# Fitting a nanobody to urease subunit gamma

The surface covered by this nanobody was a largely helical face of urease subunit gamma from *Haemophilus influenzae*, where methionine, tyrosine and leucine side chains lay among acidic and other polar residues. All structures and binding outcomes described here came from computational prediction, not from measurement.

Target sequence: MHLTSREQEKLMLFLAGELAAKRKARGVKLNYPETIAYIASHLQEAARDGMSVAEVMQYGSTLLTVDDVMEGVAEMVHEVQIEATFPDGTKLVTVHNPIR

Starting nanobody: EVQLVESGGGVVQPGGSLRLSCAASGFNFRYYEMSWVRQAPGKGPEWVSYINFDGSRKRYADSVKGRFTISRDNSKNTLYLQMNSLRPEDTALYYCAKPLYSGGNRTYYLSSQGTLVTVSS

Here is the predicted structure of the unmutated complex.
Amino acid sequence: MHLTSREQEKLMLFLAGELAAKRKARGVKLNYPETIAYIASHLQEAARDGMSVAEVMQYGSTLLTVDDVMEGVAEMVHEVQIEATFPDGTKLVTVHNPIR
Amino acid sequence: EVQLVESGGGVVQPGGSLRLSCAASGFNFRYYEMSWVRQAPGKGPEWVSYINFDGSRKRYADSVKGRFTISRDNSKNTLYLQMNSLRPEDTALYYCAKPLYSGGNRTYYLSSQGTLVTVSS
Repeated sequence: MHLTSREQEKLMLFLAGELAAKRKARGVKLNYPETIAYIASHLQEAARDGMSVAEVMQYGSTLLTVDDVMEGVAEMVHEVQIEATFPDGTKLVTVHNPIR
Repeated sequence: EVQLVESGGGVVQPGGSLRLSCAASGFNFRYYEMSWVRQAPGKGPEWVSYINFDGSRKRYADSVKGRFTISRDNSKNTLYLQMNSLRPEDTALYYCAKPLYSGGNRTYYLSSQGTLVTVSS
């Protein structure tokens, strides 16, 4: 299998996000890297499914609350940003203060 | 075209149970938090319950807490409300609600139909 560096990064993000999701589902409070991976991977999948930039940003703000993450993590996550391809080009999507 | 179609309403005696369904189409249901809203005759709308995109977080109005259970099946694009221990004050037209995003403002789409629940002895 021959993957570019960008393809490897996206695959690792998806896997890290899936691990975080499985941990969350069994009641584990997420640490900082798990929180970033969870949010970013969900944003990538929403974009891939055809959500607009505005829809992806709003979706991102509904993903986690302070109760889903370890103490202190919500304050550490100031923003999560992804690069995703939309019909009119590849764009950066930023969700500010996503943990509410 | 966004569509929300409620069903499962009816006439029931106090203490009875009903299960409401909301069939969603025209949008990516699995990415949206959803709510139930009700409107009793001659009154304004009242928020009933909320569920996040994957069902892991649920909230209820104090008036229904412990009696109503919200749920969703993202594979069927369907939202549910299980209503137990129904009371006459639960009589209302019930709607499911989807958020809309317009220039950063948050508003909600409701269908024009709803499903009527009547609780009477």

Residues were numbered sequentially along each chain, without an antibody numbering scheme. In the starting model, binder Tyr31 lay against target Ala46, Asp49, Met51 and Tyr59, forming hydrogen bonds to Asp49 and the Glu45 backbone. Binder Asn28 and Tyr32 also met target Met51, binder Phe53 rested on target His42, Tyr59 and Leu63, and binder Tyr101 leaned on target Gln58. Binder Arg30, Tyr32, Ser56 and Arg57 made polar links to target Asp49, Glu55, Lys24 and Asp68, respectively.

Every mutation was made in the binder, and each round was compared with the baseline, the best design up to that point.

## Round 1: Tyr101→Thr

The mutation Tyr101→Thr greatly reduced predicted binding. The tyrosine had packed against target Gln58, and without it the nanobody could not be placed with confidence. Threonine probably offered too little surface to replace the ring.

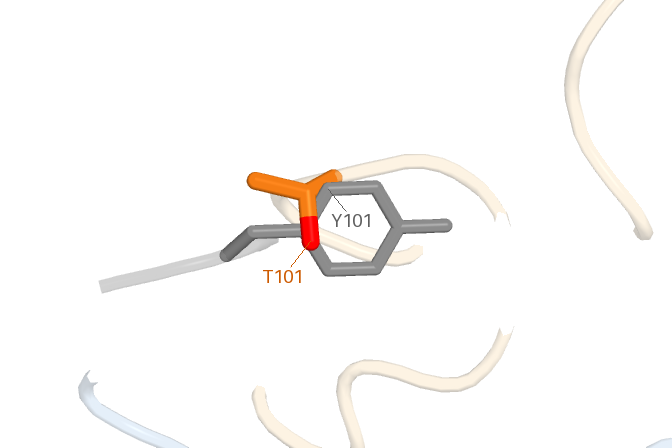
Tyr101→Thr, with the old binder overlaid on the new pose, the old side chain gray and the new one orange; target residues, blue in close-ups, are too distant to appear here. Here and below, any dashes link polar atoms that lie close in one sampled model; the description keeps to bonds found in a majority of the models.

## Round 2: Gly103→Lys

With Gly103→Lys, the design was expected to be a much weaker binder. The glycine had made no lasting target contact, yet the mutant had no reliable binding orientation. The contacts did not explain this result.

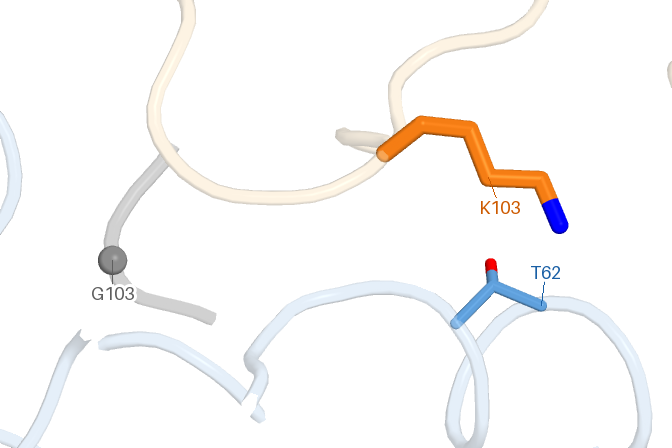
Gly103→Lys near target Thr62, with the old binder overlaid on the new pose.

## Round 3: Glu33→Pro and Arg57→Thr

Together, Glu33→Pro and Arg57→Thr were predicted to diminish binding sharply. Glu33 had only grazed target Thr62, while Arg57 had lain against target Thr65 and formed a salt bridge with Asp68. The new complex was uncertain. Proline restricts the backbone and can disrupt a strand, but this round alone could not separate the two mutations.

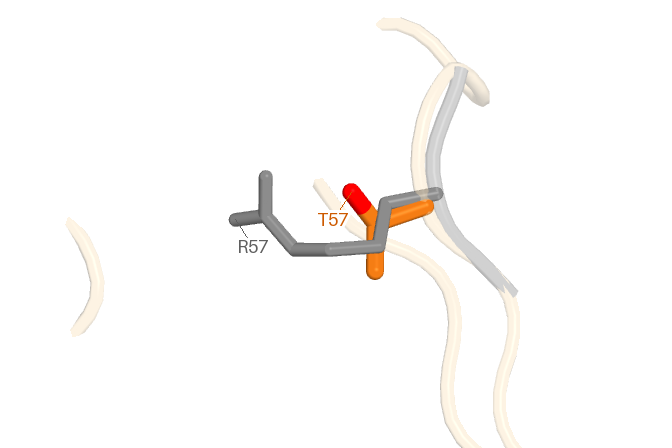
Arg57→Thr, with the old binder overlaid on the new pose and no target residue near enough to draw.

## Round 4: Arg57→Thr

On its own, Arg57→Thr improved predicted binding and became the new baseline. Threonine gave up the packing on target Thr65 and the salt bridge to Asp68, which it merely brushed. Elsewhere, binder Glu33 gained a salt bridge to target Arg100, so removing a long, positive side chain may have favored a different charge pairing. The result also implicated the proline in the previous round's loss.

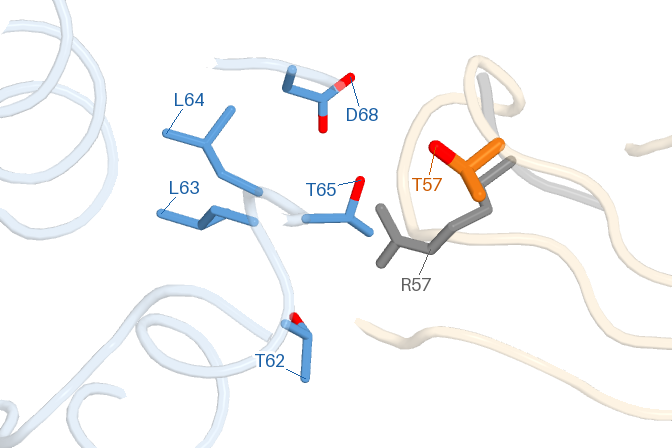
Arg57→Thr beside target Thr62, Leu63, Leu64, Thr65 and Asp68.

## Round 5: Arg30→Lys, Thr57→Ile and Tyr101→Leu

Predicted binding fell steeply with Arg30→Lys, Thr57→Ile and Tyr101→Leu. In the baseline, Arg30 paired with target Asp49, Thr57 skimmed target Asp68, and Tyr101 lay on target Glu55 and Gln58. No dependable arrangement emerged for the mutant. Lysine retained the charge and leucine some nonpolar bulk, but their different shapes may have fitted poorly.

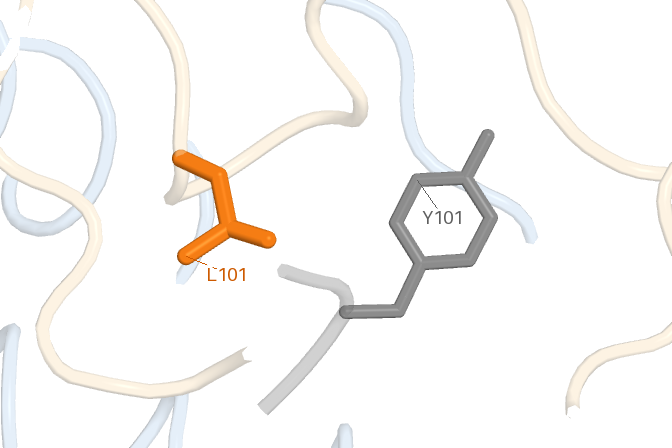
Tyr101→Leu, with the old binder overlaid on the new pose and no target residue within drawing range.

## Round 6: Arg30→Asn, Tyr32→Leu and Tyr101→Ser

Combining Arg30→Asn, Tyr32→Leu and Tyr101→Ser greatly reduced predicted binding. The mutations removed the charge that paired with target Asp49, the hydroxyl that bonded to target Glu55, and the ring that covered target Glu55 and Gln58. Any of these losses could have left the nanobody's position in doubt.

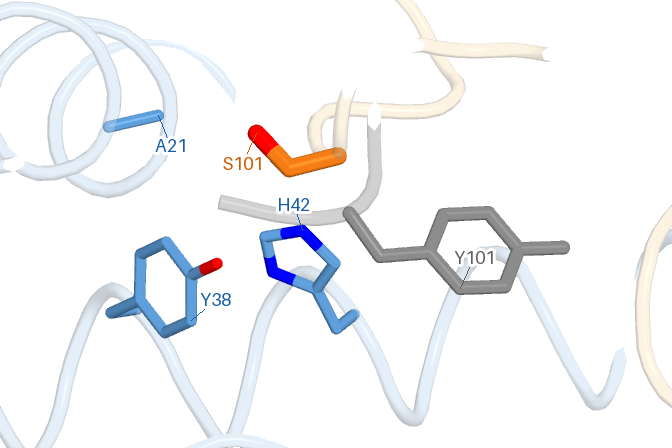
Tyr101→Ser with target Ala21, Tyr38 and His42, the old binder overlaid on the new pose.

## Round 7: Tyr32→Lys, Glu33→Tyr and Gly103→Tyr

A far weaker binder was expected from Tyr32→Lys, Glu33→Tyr and Gly103→Tyr. Tyr32 had engaged target Met51 and Glu55, Glu33 had engaged target Thr62 and Arg100, and Gly103 had no regular partner. The mutant could not be docked convincingly, perhaps because it lost a packing ring and a salt bridge at once.

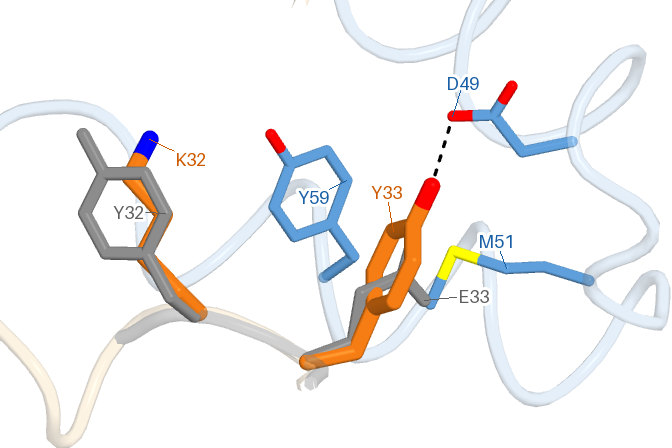
Glu33→Tyr and Tyr32→Lys with target Asp49, Met51 and Tyr59, the old binder overlaid on the new pose.

## Round 8: Asn28→Leu, Tyr101→Trp and Arg106→Gly

Asn28→Leu, Tyr101→Trp and Arg106→Gly were predicted to diminish binding severely. Asn28 had touched target Met51 and Tyr101 had covered target Glu55 and Gln58, whereas Arg106 had no stable contact. Tryptophan may have been too bulky, or glycine may have loosened the loop, but the new model was too uncertain to tell.

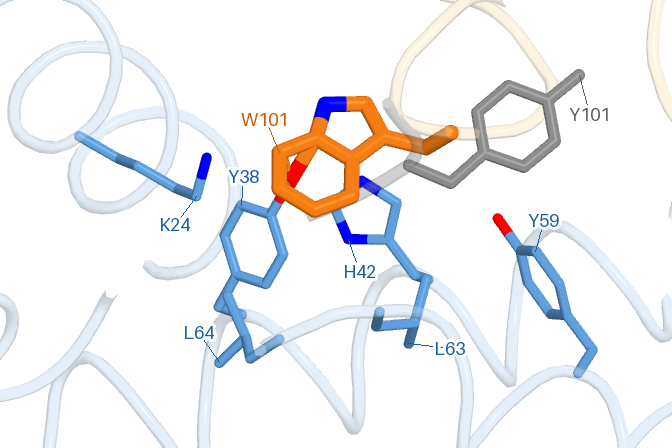
Tyr101→Trp with target Lys24, Tyr38, His42, Tyr59, Leu63 and Leu64, the old binder overlaid on the new pose.

## Round 9: Tyr50→Gln and Ser102→Tyr

Predicted binding was reduced by Tyr50→Gln with Ser102→Tyr. Tyr50 had formed a hydrogen bond to target Arg100, which the shorter glutamine did not maintain, and binder Glu33 stopped packing on target Thr62. Tyr102 gained a glancing contact with target Glu55, apparently too little to compensate.

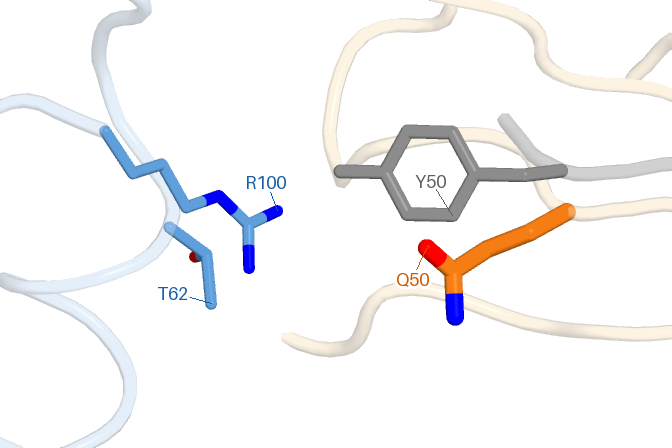
Tyr50→Gln with target Thr62 and Arg100.

## Round 10: Asn28→Lys, Glu33→Tyr and Thr57→Gln

The design carrying Asn28→Lys, Glu33→Tyr and Thr57→Gln was expected to be a weaker binder. Lys28 exchanged packing on target Met51 for a hydrogen bond to the Asp49 backbone, and Gln57 reached target Thr65 and bonded to Asp68. Binder Leu100 and Tyr101 gained contacts too. Tyr33, however, kept the packing on target Thr62 without the salt bridge to Arg100, a loss that may have outweighed all these additions.

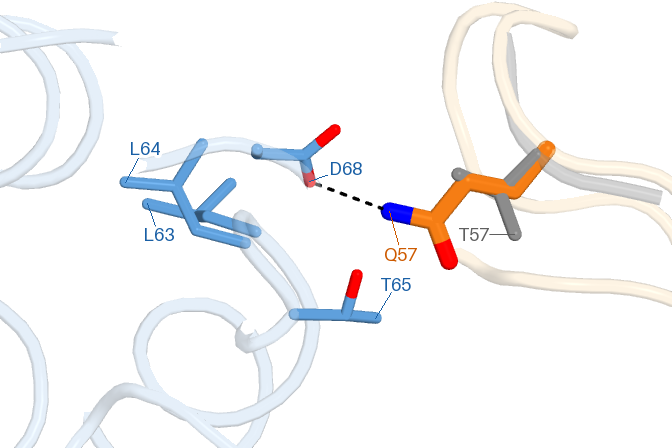
Thr57→Gln beside target Leu63, Leu64, Thr65 and Asp68.

## Round 11: Thr57→Arg, Leu100→Asp and Arg106→Lys

Thr57→Arg, Leu100→Asp and Arg106→Lys left predicted binding essentially unchanged, so the baseline stood. Arg57 met target Thr65 and bonded to the Thr62 backbone, but approached the like charge of target Arg100. Binder Glu33 lost its packing on target Thr62, and binder Ser56 its bond to target Lys24. Neither Asp100 nor Lys106 held a target contact. Gains and losses seemed to cancel.

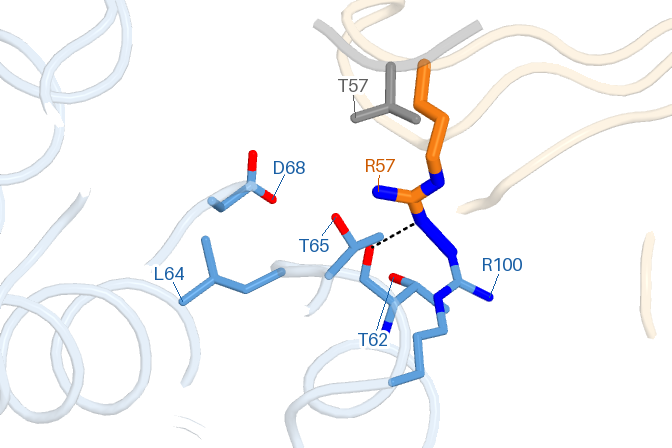
Thr57→Arg with target Thr62, Leu64, Thr65, Asp68 and Arg100.

## Round 12: Tyr31→Ile, Tyr50→Leu and Ser56→Glu

A large drop in predicted binding followed Tyr31→Ile, Tyr50→Leu and Ser56→Glu. The original side chains had formed hydrogen bonds to target Asp49, Arg100 and Lys24, respectively, and Tyr31 had also packed broadly. The mutant gave no trustworthy complex. Isoleucine and leucine lack both ring and hydroxyl, which plausibly contributed.

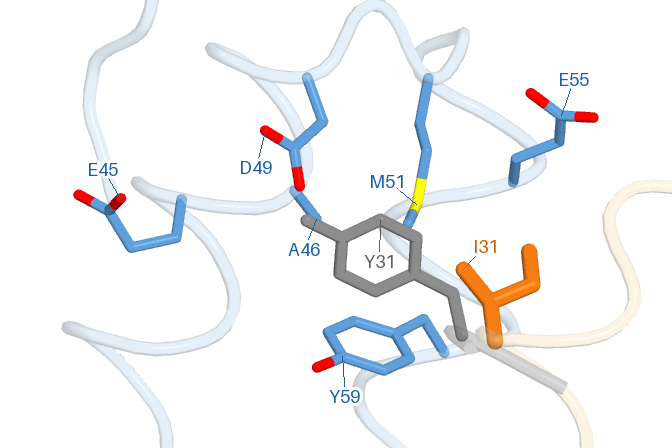
Tyr31→Ile among target Glu45, Ala46, Asp49, Met51, Glu55 and Tyr59.

## Round 13: Asn28→Val and Asn52→Phe

Pairing Asn28→Val with Asn52→Phe was predicted to diminish binding greatly. Asn28 had rested on target Met51, and Asn52 had lightly touched target Thr62 and Leu63. The mutant's placement was unresolved. A phenyl ring may have crowded position 52, although the valine could not be ruled out.

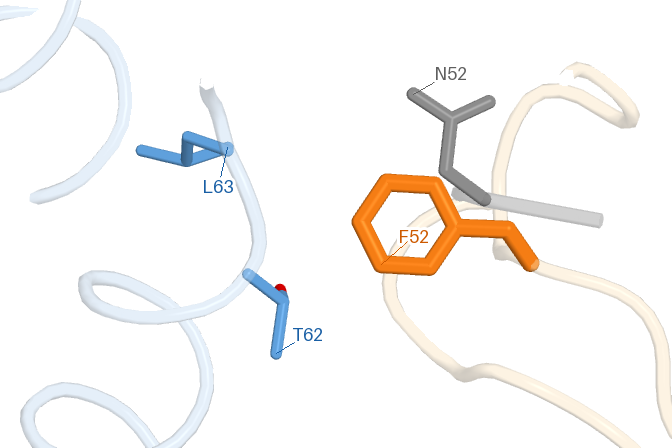
Asn52→Phe near target Thr62 and Leu63.

## Round 14: Thr57→Arg, Leu100→Asp and Arg106→Glu

Predicted binding stayed about the same with Thr57→Arg, Leu100→Asp and Arg106→Glu, and they were not kept. Arg57 bonded to target Thr65 and recovered the salt bridge to Asp68, while the new acidic residues found no steady partner. Binder Arg30 and Glu33 lost their bridges to target Asp49 and Arg100, which may have offset the gain.

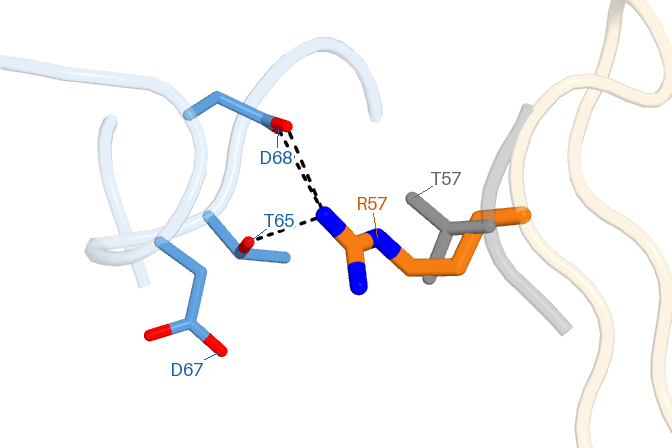
Thr57→Arg with target Thr65, Asp67 and Asp68.

## Round 15: Asn28→Leu, Gly103→Lys and Asn105→Asp

Asn28→Leu, Gly103→Lys and Asn105→Asp were predicted to boost binding slightly, and all three entered the baseline. Position 28 shifted its packing from target Met51 to Asp49, while positions 103 and 105 had no persistent contact before or after. Lys103, so damaging alone in the starting design, was tolerated in this setting for reasons the contacts did not reveal.

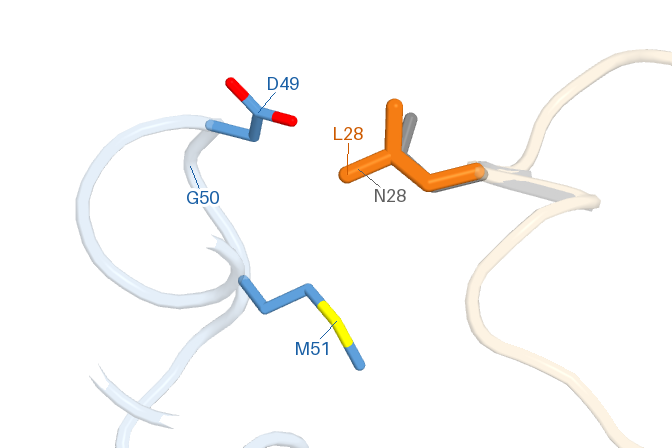
Asn28→Leu beside target Asp49, Gly50 and Met51.

## Round 16: Thr57→Arg, Leu100→Glu and Asp105→Asn

No appreciable change in binding was predicted for Thr57→Arg, Leu100→Glu and Asp105→Asn, and the baseline was retained. Arg57 again engaged target Thr65 and Asp68, and binder Leu28 added packing on target Gly50 and Met51. Glu100 and Asn105 made no stable contact. Binder Arg106 came near target Arg100, where repulsion may have countered the additions.

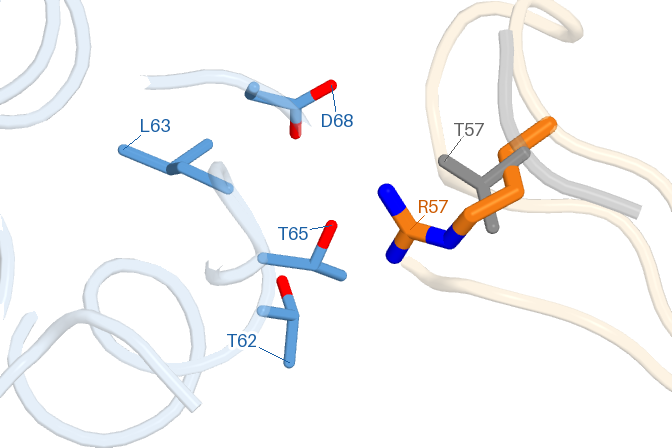
Thr57→Arg with target Thr62, Leu63, Thr65 and Asp68.

## Round 17: Phe53→Tyr and Leu100→Glu

Phe53→Tyr with Leu100→Glu reduced predicted binding. Tyr53 preserved the packing on target His42, Tyr59 and Leu63 and added hydrogen bonds to Tyr38 and His42, while binder position 100 remained unengaged. However, binder Leu28 left target Asp49, and binder Arg106 approached target Arg100. Burying a hydroxyl costs interactions with water, and the new bonds may not have repaid that cost.

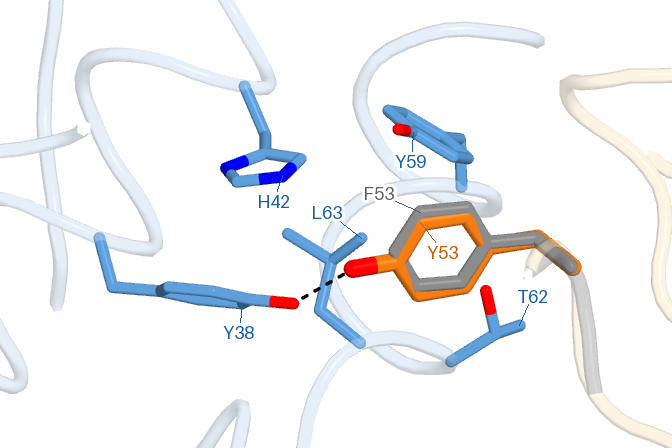
Phe53→Tyr among target Tyr38, His42, Tyr59, Thr62 and Leu63.

## Round 18: Leu100→Asp and Tyr101→Phe

With Leu100→Asp and Tyr101→Phe, the design was expected to be a stronger binder and became the baseline. Tyr101 had by now spread across target Met51, Glu55, Gln58, Tyr59 and Thr62, and phenylalanine covered the same residues. Binder Tyr32 lost its hydrogen bond to target Glu55, and binder Arg106 neared target Arg100, so the contacts showed no obvious gain. The less polar ring may have suited this patch, although Asp100, which like the leucine had no steady contact, could have helped indirectly.

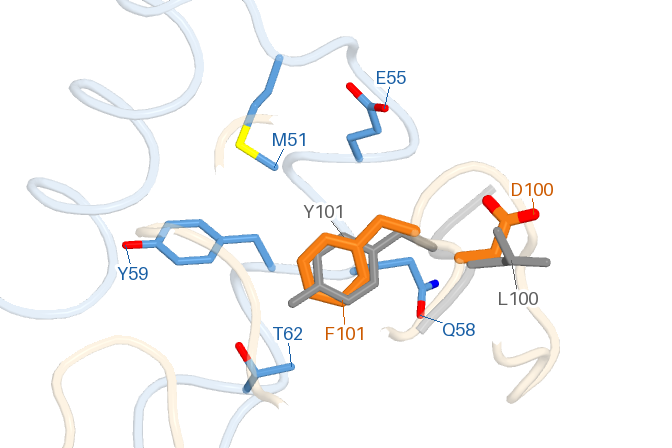
Tyr101→Phe and Leu100→Asp with target Met51, Glu55, Gln58, Tyr59 and Thr62.

## Round 19: Thr57→His, Phe101→Thr and Lys103→Thr

Thr57→His, Phe101→Thr and Lys103→Thr were predicted to diminish binding. His57 packed against target Thr65 and Asp68 and bonded to the latter, while position 103 lost a faint contact with target Gln58. Binder Tyr32 regained its bond to target Glu55, but binder Tyr31 lost its bond to the target Glu45 backbone. Thr101 reached only target Glu55 and Gln58, and this smaller footprint was a likely cost, consistent with round 1.

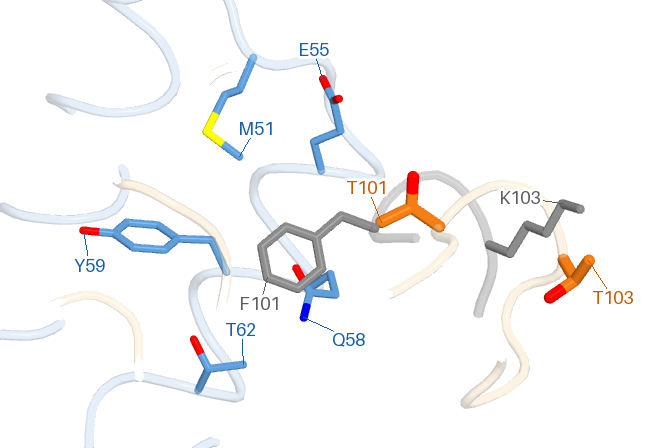
Phe101→Thr and Lys103→Thr with target Met51, Glu55, Gln58, Tyr59 and Thr62.

## The resulting design

The best design came from round 18 and was expected to be a far stronger binder than the starting nanobody. It carried Asn28→Leu, Arg57→Thr, Leu100→Asp, Tyr101→Phe, Gly103→Lys and Asn105→Asp.

Final sequence: EVQLVESGGGVVQPGGSLRLSCAASGFLFRYYEMSWVRQAPGKGPEWVSYINFDGSTKRYADSVKGRFTISRDNSKNTLYLQMNSLRPEDTALYYCAKPDFSKGDRTYYLSSQGTLVTVSS

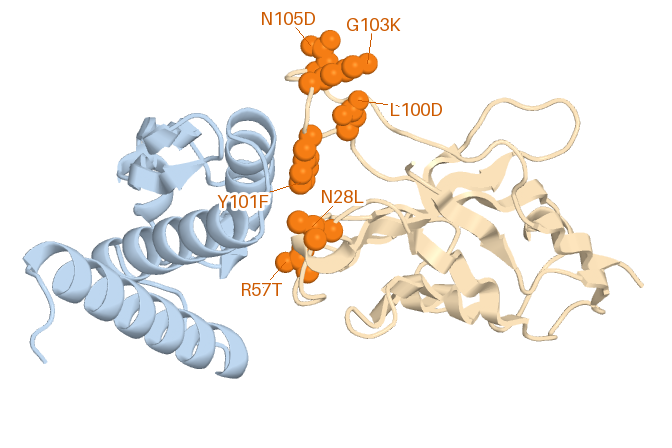
The whole final complex, with the target pale blue, the binder pale orange and the side chains that differ from the start as orange spheres.

## What this target wanted from a binder

The predictions favored aromatic binder residues around target Met51 and Tyr59: tyrosines at positions 31 and 32, and phenylalanines at 53 and 101. The evidence was clearest at 101, where tyrosine also served, but every design with threonine, serine, leucine or tryptophan lost ground. The other rings were changed only in combinations.

Around this core, the models favored binder Arg30 opposite target Asp49, binder Glu33 and Tyr50 opposite target Arg100, and binder Ser56 opposite target Lys24. A small threonine sufficed at binder position 57, where no design with a larger side chain surpassed it. Leu28, Asp100, Lys103 and Asp105 entered the binder alongside other mutations, so their individual value remained unknown.

The predictions argued against proline or tyrosine at binder position 33, against stripping away the aromatic rings and, more tentatively, against bulk at position 52. Extra hydrogen bonds were a poor guide, since designs that gained them while giving up established contacts repeatedly failed to improve predicted binding.